# Reading a minibinder interface on a GntR family regulator

Our target is a GntR family transcriptional regulator from Micrococcaceae, possibly a single domain of it: MVPPAITTVPSSMTAPPGWPVTRRPRLANGAPVSVDESWLPPHLLPDLLSSDLTGSLYRALGAAGHPVEQAEQTVEAAAASVETAALLGIAPGAPVLLFKRRSFTGTEEPGTPIEYAISTYRSDRYQVSMRLALG

We start from this 86-residue minibinder: GIKLKVTYDPKTENVKVEAENLDLLSALIIGASVQNAAFFEKSFGRPVKWDMELRTKRGDLLRVVIVVKDGKVTVDHEVLEPAPPN

Backbone model:
């Protein structure tokens, strides 16, 4: 038996060691659509804990001199964990989309990292209409 | 070829994806990416642009550019590499 050859995603899309994490659901029209997990540099955490970590996290970062100027993101499919499913109100193991993101401040290349994030989106909230056209 | 139209309602935050010749997973990724971009535009208070590439199930390399400004979404796409014939 020969296992398939699979190219793994580079390890640079993983949480930096030692960064604290916050977790919050995001609502669309009052219903949860994603669970956002943000890993932030430890030296920024005290200032950020006094702020609203939903919409105002990024405004608080900007006000503190660390605006998000650039980000890189990958998306992959996965099965919802029991904990994520509970936060989203979906069945455990339901299909989700994982958005893994590194965010940077500054316009230089490379920018300074200021956030690693995983946003887990339920997949059943997107109306998709498709038409087959045969040529 | 691939045809793609995305509609975003800023009041309900619902995303609708209409596509031809595109697999369901690719369409869902695009739909969720639009919602992600809209979230960022609201959170930042500034326009957001995602310039993404994805490999479709058929093997096309598809570029998708999502711009969100004032809750309004524009999505453009381009096939960079077409799928091999089958």
């Amino acid at each position: 038996m020969v296992p398939p050859a699979i190219t793994t995603v580079p390890s640079s899309m993983t949480a930096p060691p030692g960064w604290p994490v916050t977790r919050r659901p995001r609502l669309a029209n009052g219903a949860p659509v994603s669970v956002d997990e943000s890993w932030l540099p430890p030296h920024l955490l005290p200032d950020l804990l006094s702020s609203d970590l939903t919409g105002s996290l990024y405004r608080a970062l900007g006000a503190a001199g660390h605006p998000v100027e650039q980000a890189e993101q990958t998306v992959e499919a996965a099965a919802a964990s029991v904990e994520t499913a509970a936060l989203l109100g979906i069945a455990p193991g339901a299909p989700v989309l994982l958005f893994k993101r590194r965010s940077f401040t500054g316009t230089e290349e490379p920018g300074t990292p200021i956030e690693y994030a995983i946003s887990t989106y339920r997949s059943d909230r997107y109306q998709v209409s498709m038409r087959l056209a045969l040529g | 070829g691939i045809k793609l139209k995305v509609t975003y309602d800023p009041k309900t935050e619902n995303v609708k994806v209409e596509a031809e010749n595109l697999d369901l997973l690719s369409a869902l990724i695009i739909g969720a990416s639009v919602q992600n971009a809209a979230f960022f535009e609201k959170s930042f208070g500034r326009p957001v642009k995602w310039d993404m590439e994805l490999r479709t199930k058929r093997g096309d390399l598809l570029r998708v550019v999502i711009v969100v400004k004032d809750g309004k979404v524009t999505v453009d796409h381009e096939v960079l590499e077409p799928a091999p014939p089958n």

Consider the site. The binder's second strand pairs with the target's backbone from Gln127 to Arg131. Its first helix crosses target Val128, Tyr126, Phe99 and Tyr121 on the way to Tyr58, and its third strand passes target Gln73.

None of these binders has been made or tested; all structures and binding effects are predictions. We compare each variant with the parent sequence, the best binder so far.

## The central helix and the strands

We begin with N36Q and F39Y, and computed binding is essentially unchanged. Gln36 keeps the asparagine's hydrogen bond to target Gln73, and Tyr39 rests against target Arg26 as phenylalanine does. Elsewhere, some contacts drop away, including binder Ala27's with target Val128. We keep the parent sequence.

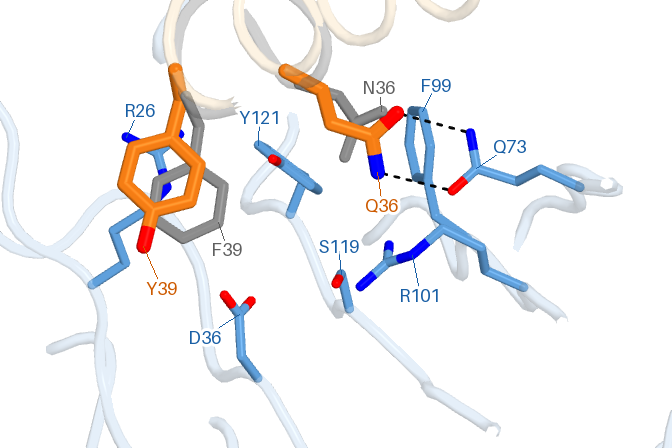
N36Q and F39Y, with old side chains gray, new ones orange, and target residues such as Arg26, Gln73 and Tyr121 blue. In every panel, a dashed line is a polar contact in that particular model; only those that persist from model to model count as bonds in the text.

V15A with F39L is computed to be unfavorable. In the parent sequence, Val15 meets target Tyr126 and Phe39 meets target Arg26. Both edits shrink a side chain, but the variant cannot be placed reliably, so lost packing is only a guess.

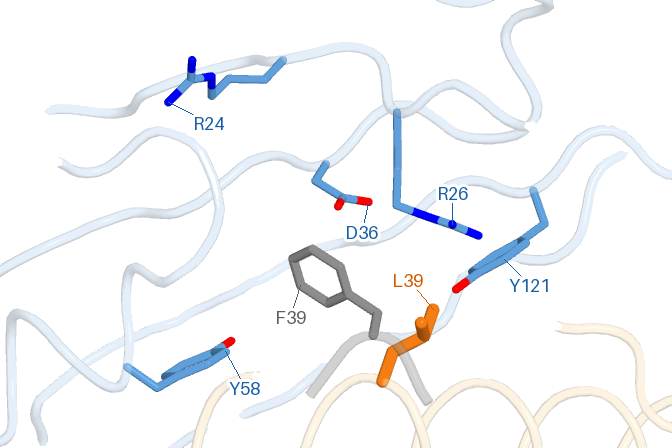
F39L near target Arg26, Tyr58 and Tyr121.

With K16S and W50Q, computed binding goes up. Binder Lys16 lies against target Gln127, and Trp50 against target Ala71, Gln73 and Arg101; their replacements merely graze Gln127 and Gln73, respectively. These thinner contacts do not explain the gain. Both edits carry forward.

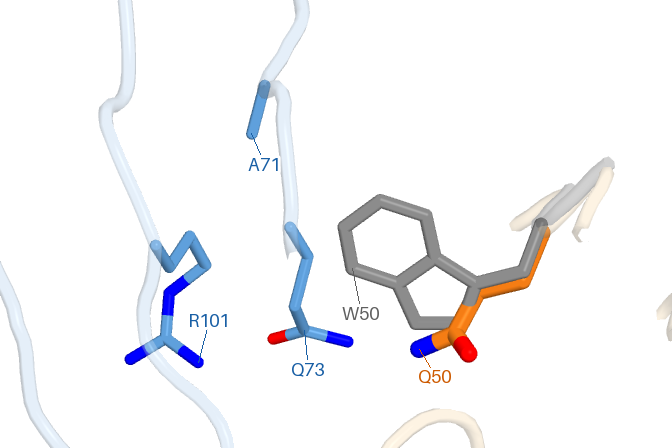
W50Q beside target Ala71, Gln73 and Arg101.

E20K is expected to reduce affinity. Binder Glu20 forms a salt bridge with target Arg131, whereas the lysine variant has no dependable binding geometry. Reversing the charge probably turns attraction into repulsion.

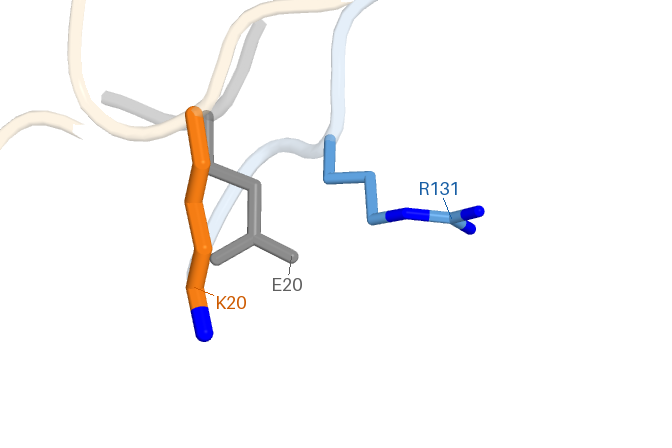
E20K beside target Arg131.

## Along the helix face

L28G with F39R is predicted to be severely damaging. Binder Leu28 covers target Val128, and Phe39 now nestles among target Arg26, Leu27, Val33 and Tyr121. The variant's placement is uncertain. Glycine may cost packing and helix stability, while arginine may repel target Arg26.

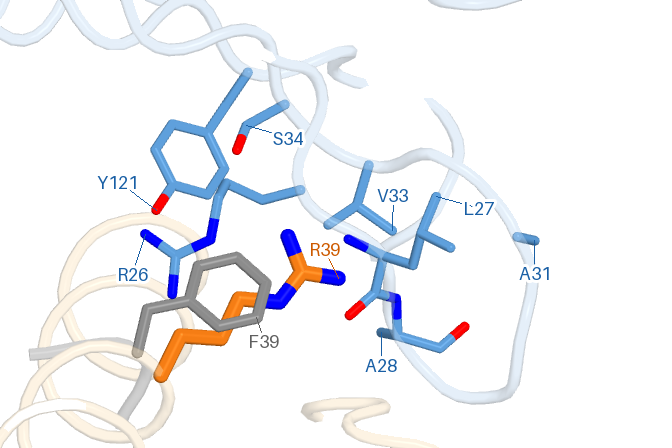
F39R, overlaid on the parent sequence's pose, near target Arg26, Leu27, Val33 and Tyr121.

For N36Y with S43Q, the predicted effect is strongly negative. Binder Asn36 hydrogen-bonds to target Gln73 and Tyr121, and Ser43 to target Arg26. No convincing complex emerges with the larger residues, which may crowd these polar contacts.

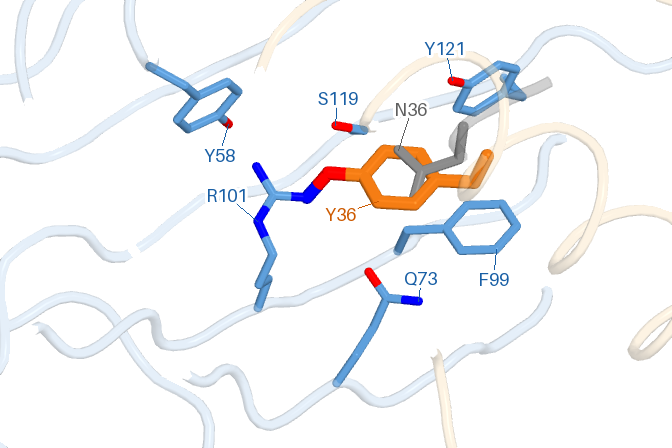
N36Y among target Gln73, Phe99, Arg101 and Tyr121.

F44M is computed to be favorable. Binder Phe44 contacts target Tyr58 and Val68; methionine keeps only Tyr58, while binder Gln35 picks up target Val33. A flexible hydrophobic side chain perhaps lets the helix settle better. Met44 joins the parent sequence.

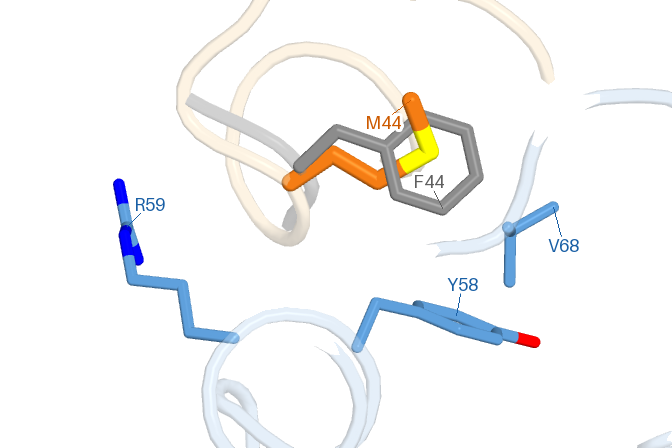
F44M near target Tyr58, Arg59 and Val68.

N36Q, now on its own, is expected to enhance affinity. Glutamine keeps the hydrogen bond to target Gln73 and gives up hydrogen bonding to Tyr121, but lies against both Tyr121 and Phe99. Binder Met44 also reaches target Val68. The extra methylene may suit this aromatic surface, and we keep it. Its earlier neutral showing could reflect either F39Y or the different parent sequence.

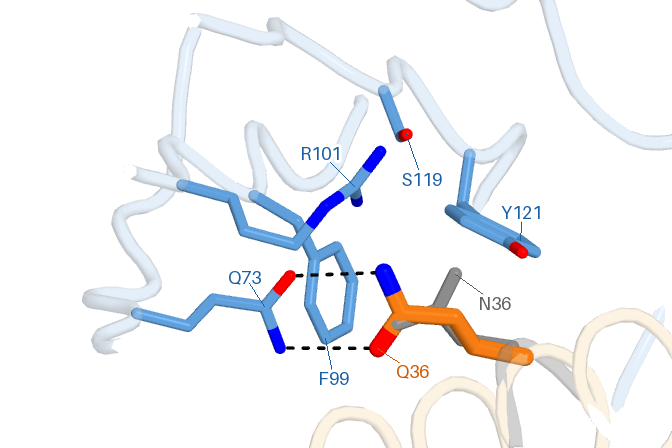
N36Q among target Gln73, Phe99 and Tyr121.

## Around target Tyr126

G31A is predicted to be tolerated, with no clear gain. The added methyl turns a glancing approach to target Tyr126 into a contact, apparently of little value. Binder Gly31 stays.

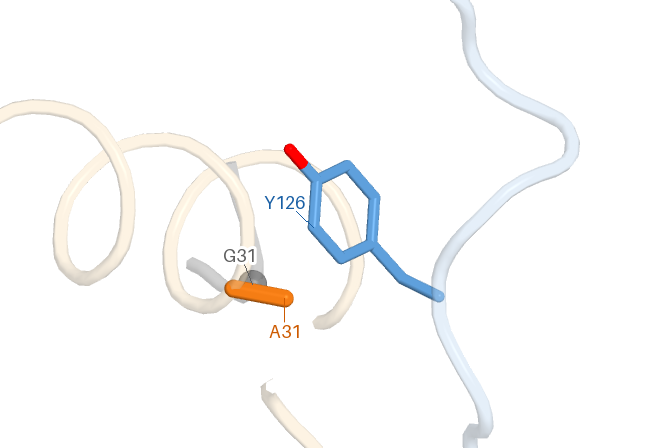
G31A beside target Tyr126.

With A32D and F39G, computed binding goes down sharply. Binder Ala32 sits among target Phe99, Tyr121 and Tyr126, where burying a charge should be costly. Glycine also removes the ring that meets target Arg26 and its neighbors. Either edit could be responsible, and the variant has no trustworthy structure to consult.

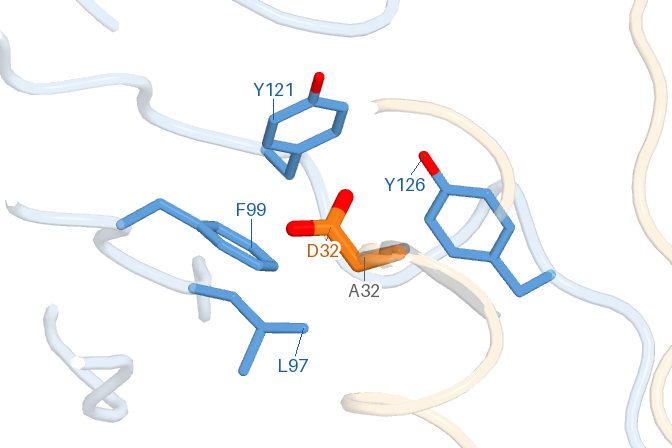
A32D, overlaid on the parent sequence's pose, among target Leu97, Phe99, Tyr121 and Tyr126.

The predicted effect of V17Y is negative. Binder Val17 pairs through its backbone with target Gln127 and Ser129. Tyrosine adds contacts along target Tyr126 to Val128 but loses the Gln127 hydrogen bond, and binder Leu24 leaves target Val128 and Met130. The ring seems to disturb the fit around it.

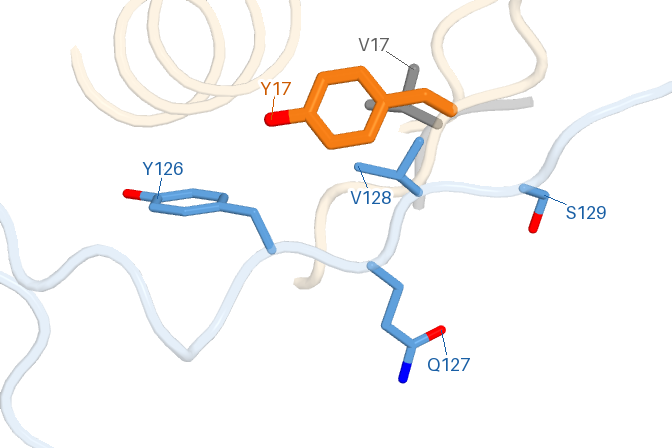
V17Y along target Tyr126, Gln127, Val128 and Ser129.

L28F is computed to be unfavorable. Leucine rests on target Val128, while phenylalanine turns to Leu97, Arg122, Ser123 and Tyr126. Farther along, binder Ser43 loses a backbone hydrogen bond to target Ser56, so the bulkier ring may shift the helix.

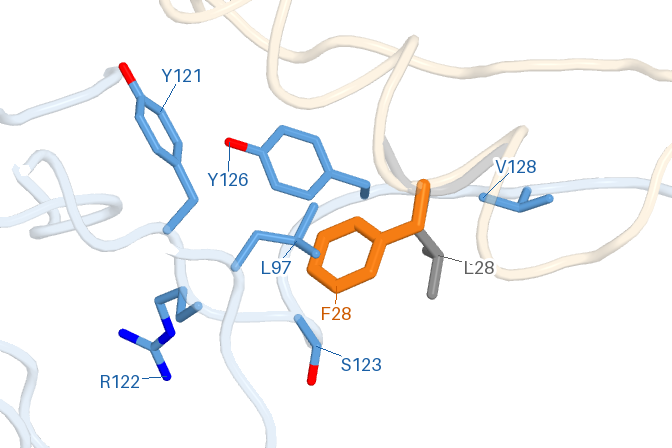
L28F among target Leu97, Ser123, Tyr126 and Val128.

## The arginine rim and the target's N-terminal segment

Q35D with K49V is predicted to be advantageous. Like glutamine, Asp35 contacts target Tyr121 and Tyr126, but it adds salt bridges to Arg26 and Arg125 and a hydrogen bond to Tyr126. Binder Lys49 has no steady partner, whereas Val49, a good strand former, pairs with the backbone of target Pro4 and Ile6. We cannot divide the credit, and both edits carry forward.

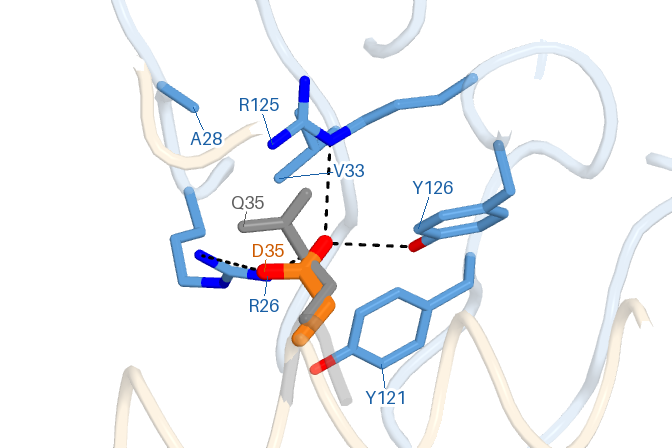
Q35D among target Arg26, Tyr121, Arg125 and Tyr126.

M52L leaves computed binding about level. Methionine only brushes target Thr8, and leucine only brushes Ile6, suggesting a peripheral position. The parent sequence stands.

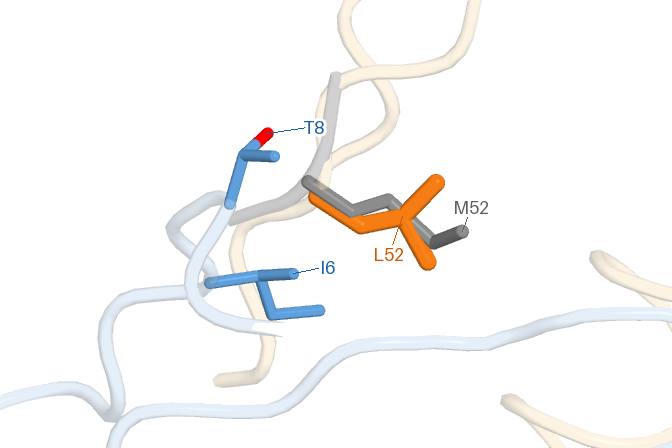
M52L near target Ile6 and Thr8.

E18K with M44D is expected to reduce affinity greatly. Binder Glu18 hardly reaches target Ser129, but Met44 lies among target Pro4, Tyr58 and Val68. A carboxylate in that hydrophobic patch is the likelier culprit, though the edits come together and the variant's position is unresolved.

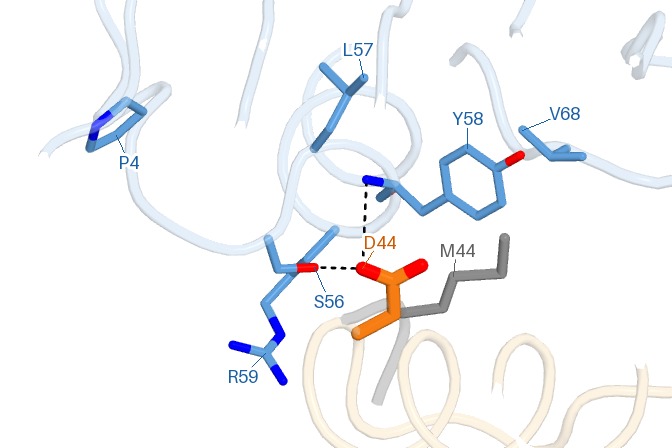
M44D near target Pro4, Tyr58 and Val68.

With D35S and V49I, computed binding goes down. Ser35 hydrogen-bonds to target Arg26 but lacks aspartate's salt bridges and tyrosine contacts. Ile49 preserves the backbone pairing and adds contact with target Pro3 and Ala5. That points toward position 35, without isolating it.

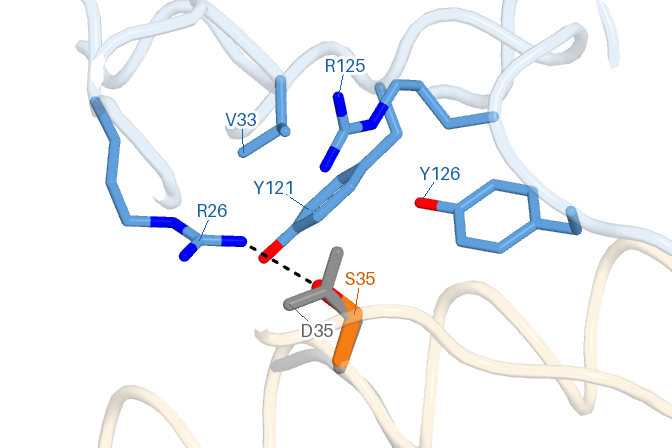
D35S among target Arg26, Arg125 and Tyr126.

## The helix center and the third strand

Q36Y with Q50T is computed to be highly unfavorable. Tyr36 trades glutamine's hydrogen bond to target Gln73 for one to Arg101 and leaves Phe99, while binder Val15 loses its pairing with target Gln127. Binder position 50 touches target Ile6 either way, so the tyrosine is again a plausible misfit.

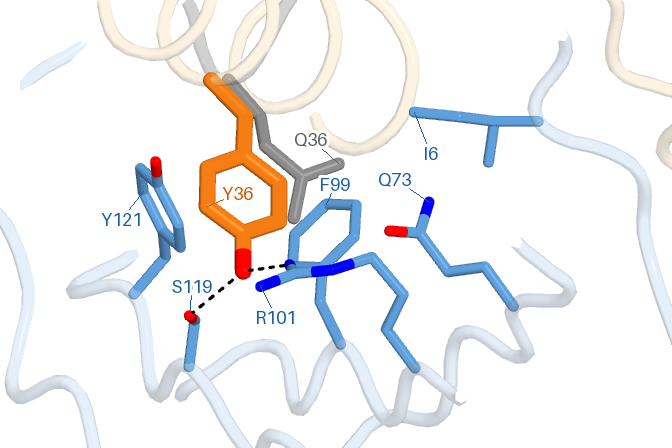
Q36Y among target Gln73, Phe99, Arg101 and Tyr121.

For V48I, the predicted effect is neutral. Isoleucine makes fuller contact with target Pro4, which valine only skims, but that earns no clear advantage. We keep binder Val48.

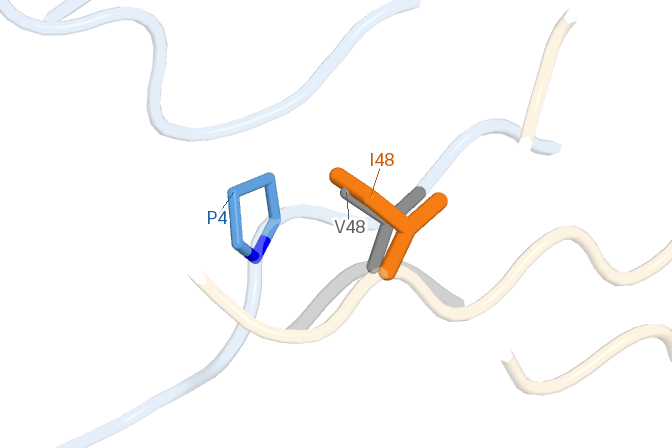
V48I beside target Pro4.

## The whole interface

The best design carries K16S, Q35D, N36Q, F44M, K49V and W50Q: GIKLKVTYDPKTENVSVEAENLDLLSALIIGASVDQAAFFEKSMGRPVVQDMELRTKRGDLLRVVIVVKDGKVTVDHEVLEPAPPN

Its predicted binding is far better than that of the start, and its interface is modelled with confidence.

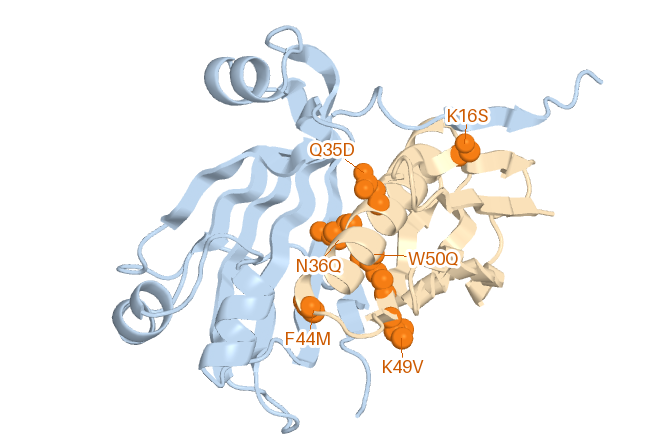
The final complex, with the target pale blue, the binder pale orange, and side chains that differ from the start as orange spheres.

So what does this target want? The predictions favor a helix flanked by backbone pairing: binder Val15, Val17 and Ala19 along target Gln127 to Arg131, and binder Val49 and Asp51 along the target's N-terminal segment.

On the helix, they favor leucine at 28, a small nonpolar residue at 32, an aromatic ring at 39 and a flexible hydrophobic one at 44, methionine rather than phenylalanine. Among polar positions, they favor Gln36 reaching target Gln73, and acids facing arginines: binder Glu20 at target Arg131, and binder Asp35 at target Arg26 and Arg125.

They disfavor a positive charge at binder position 20 and bulky rings at 17 or 28, even when those rings add contacts. With less certainty, because the edits come in pairs, they also argue against tyrosine at 36, aspartate at 32 or 44, serine at 35, and glycine at 28 or 39.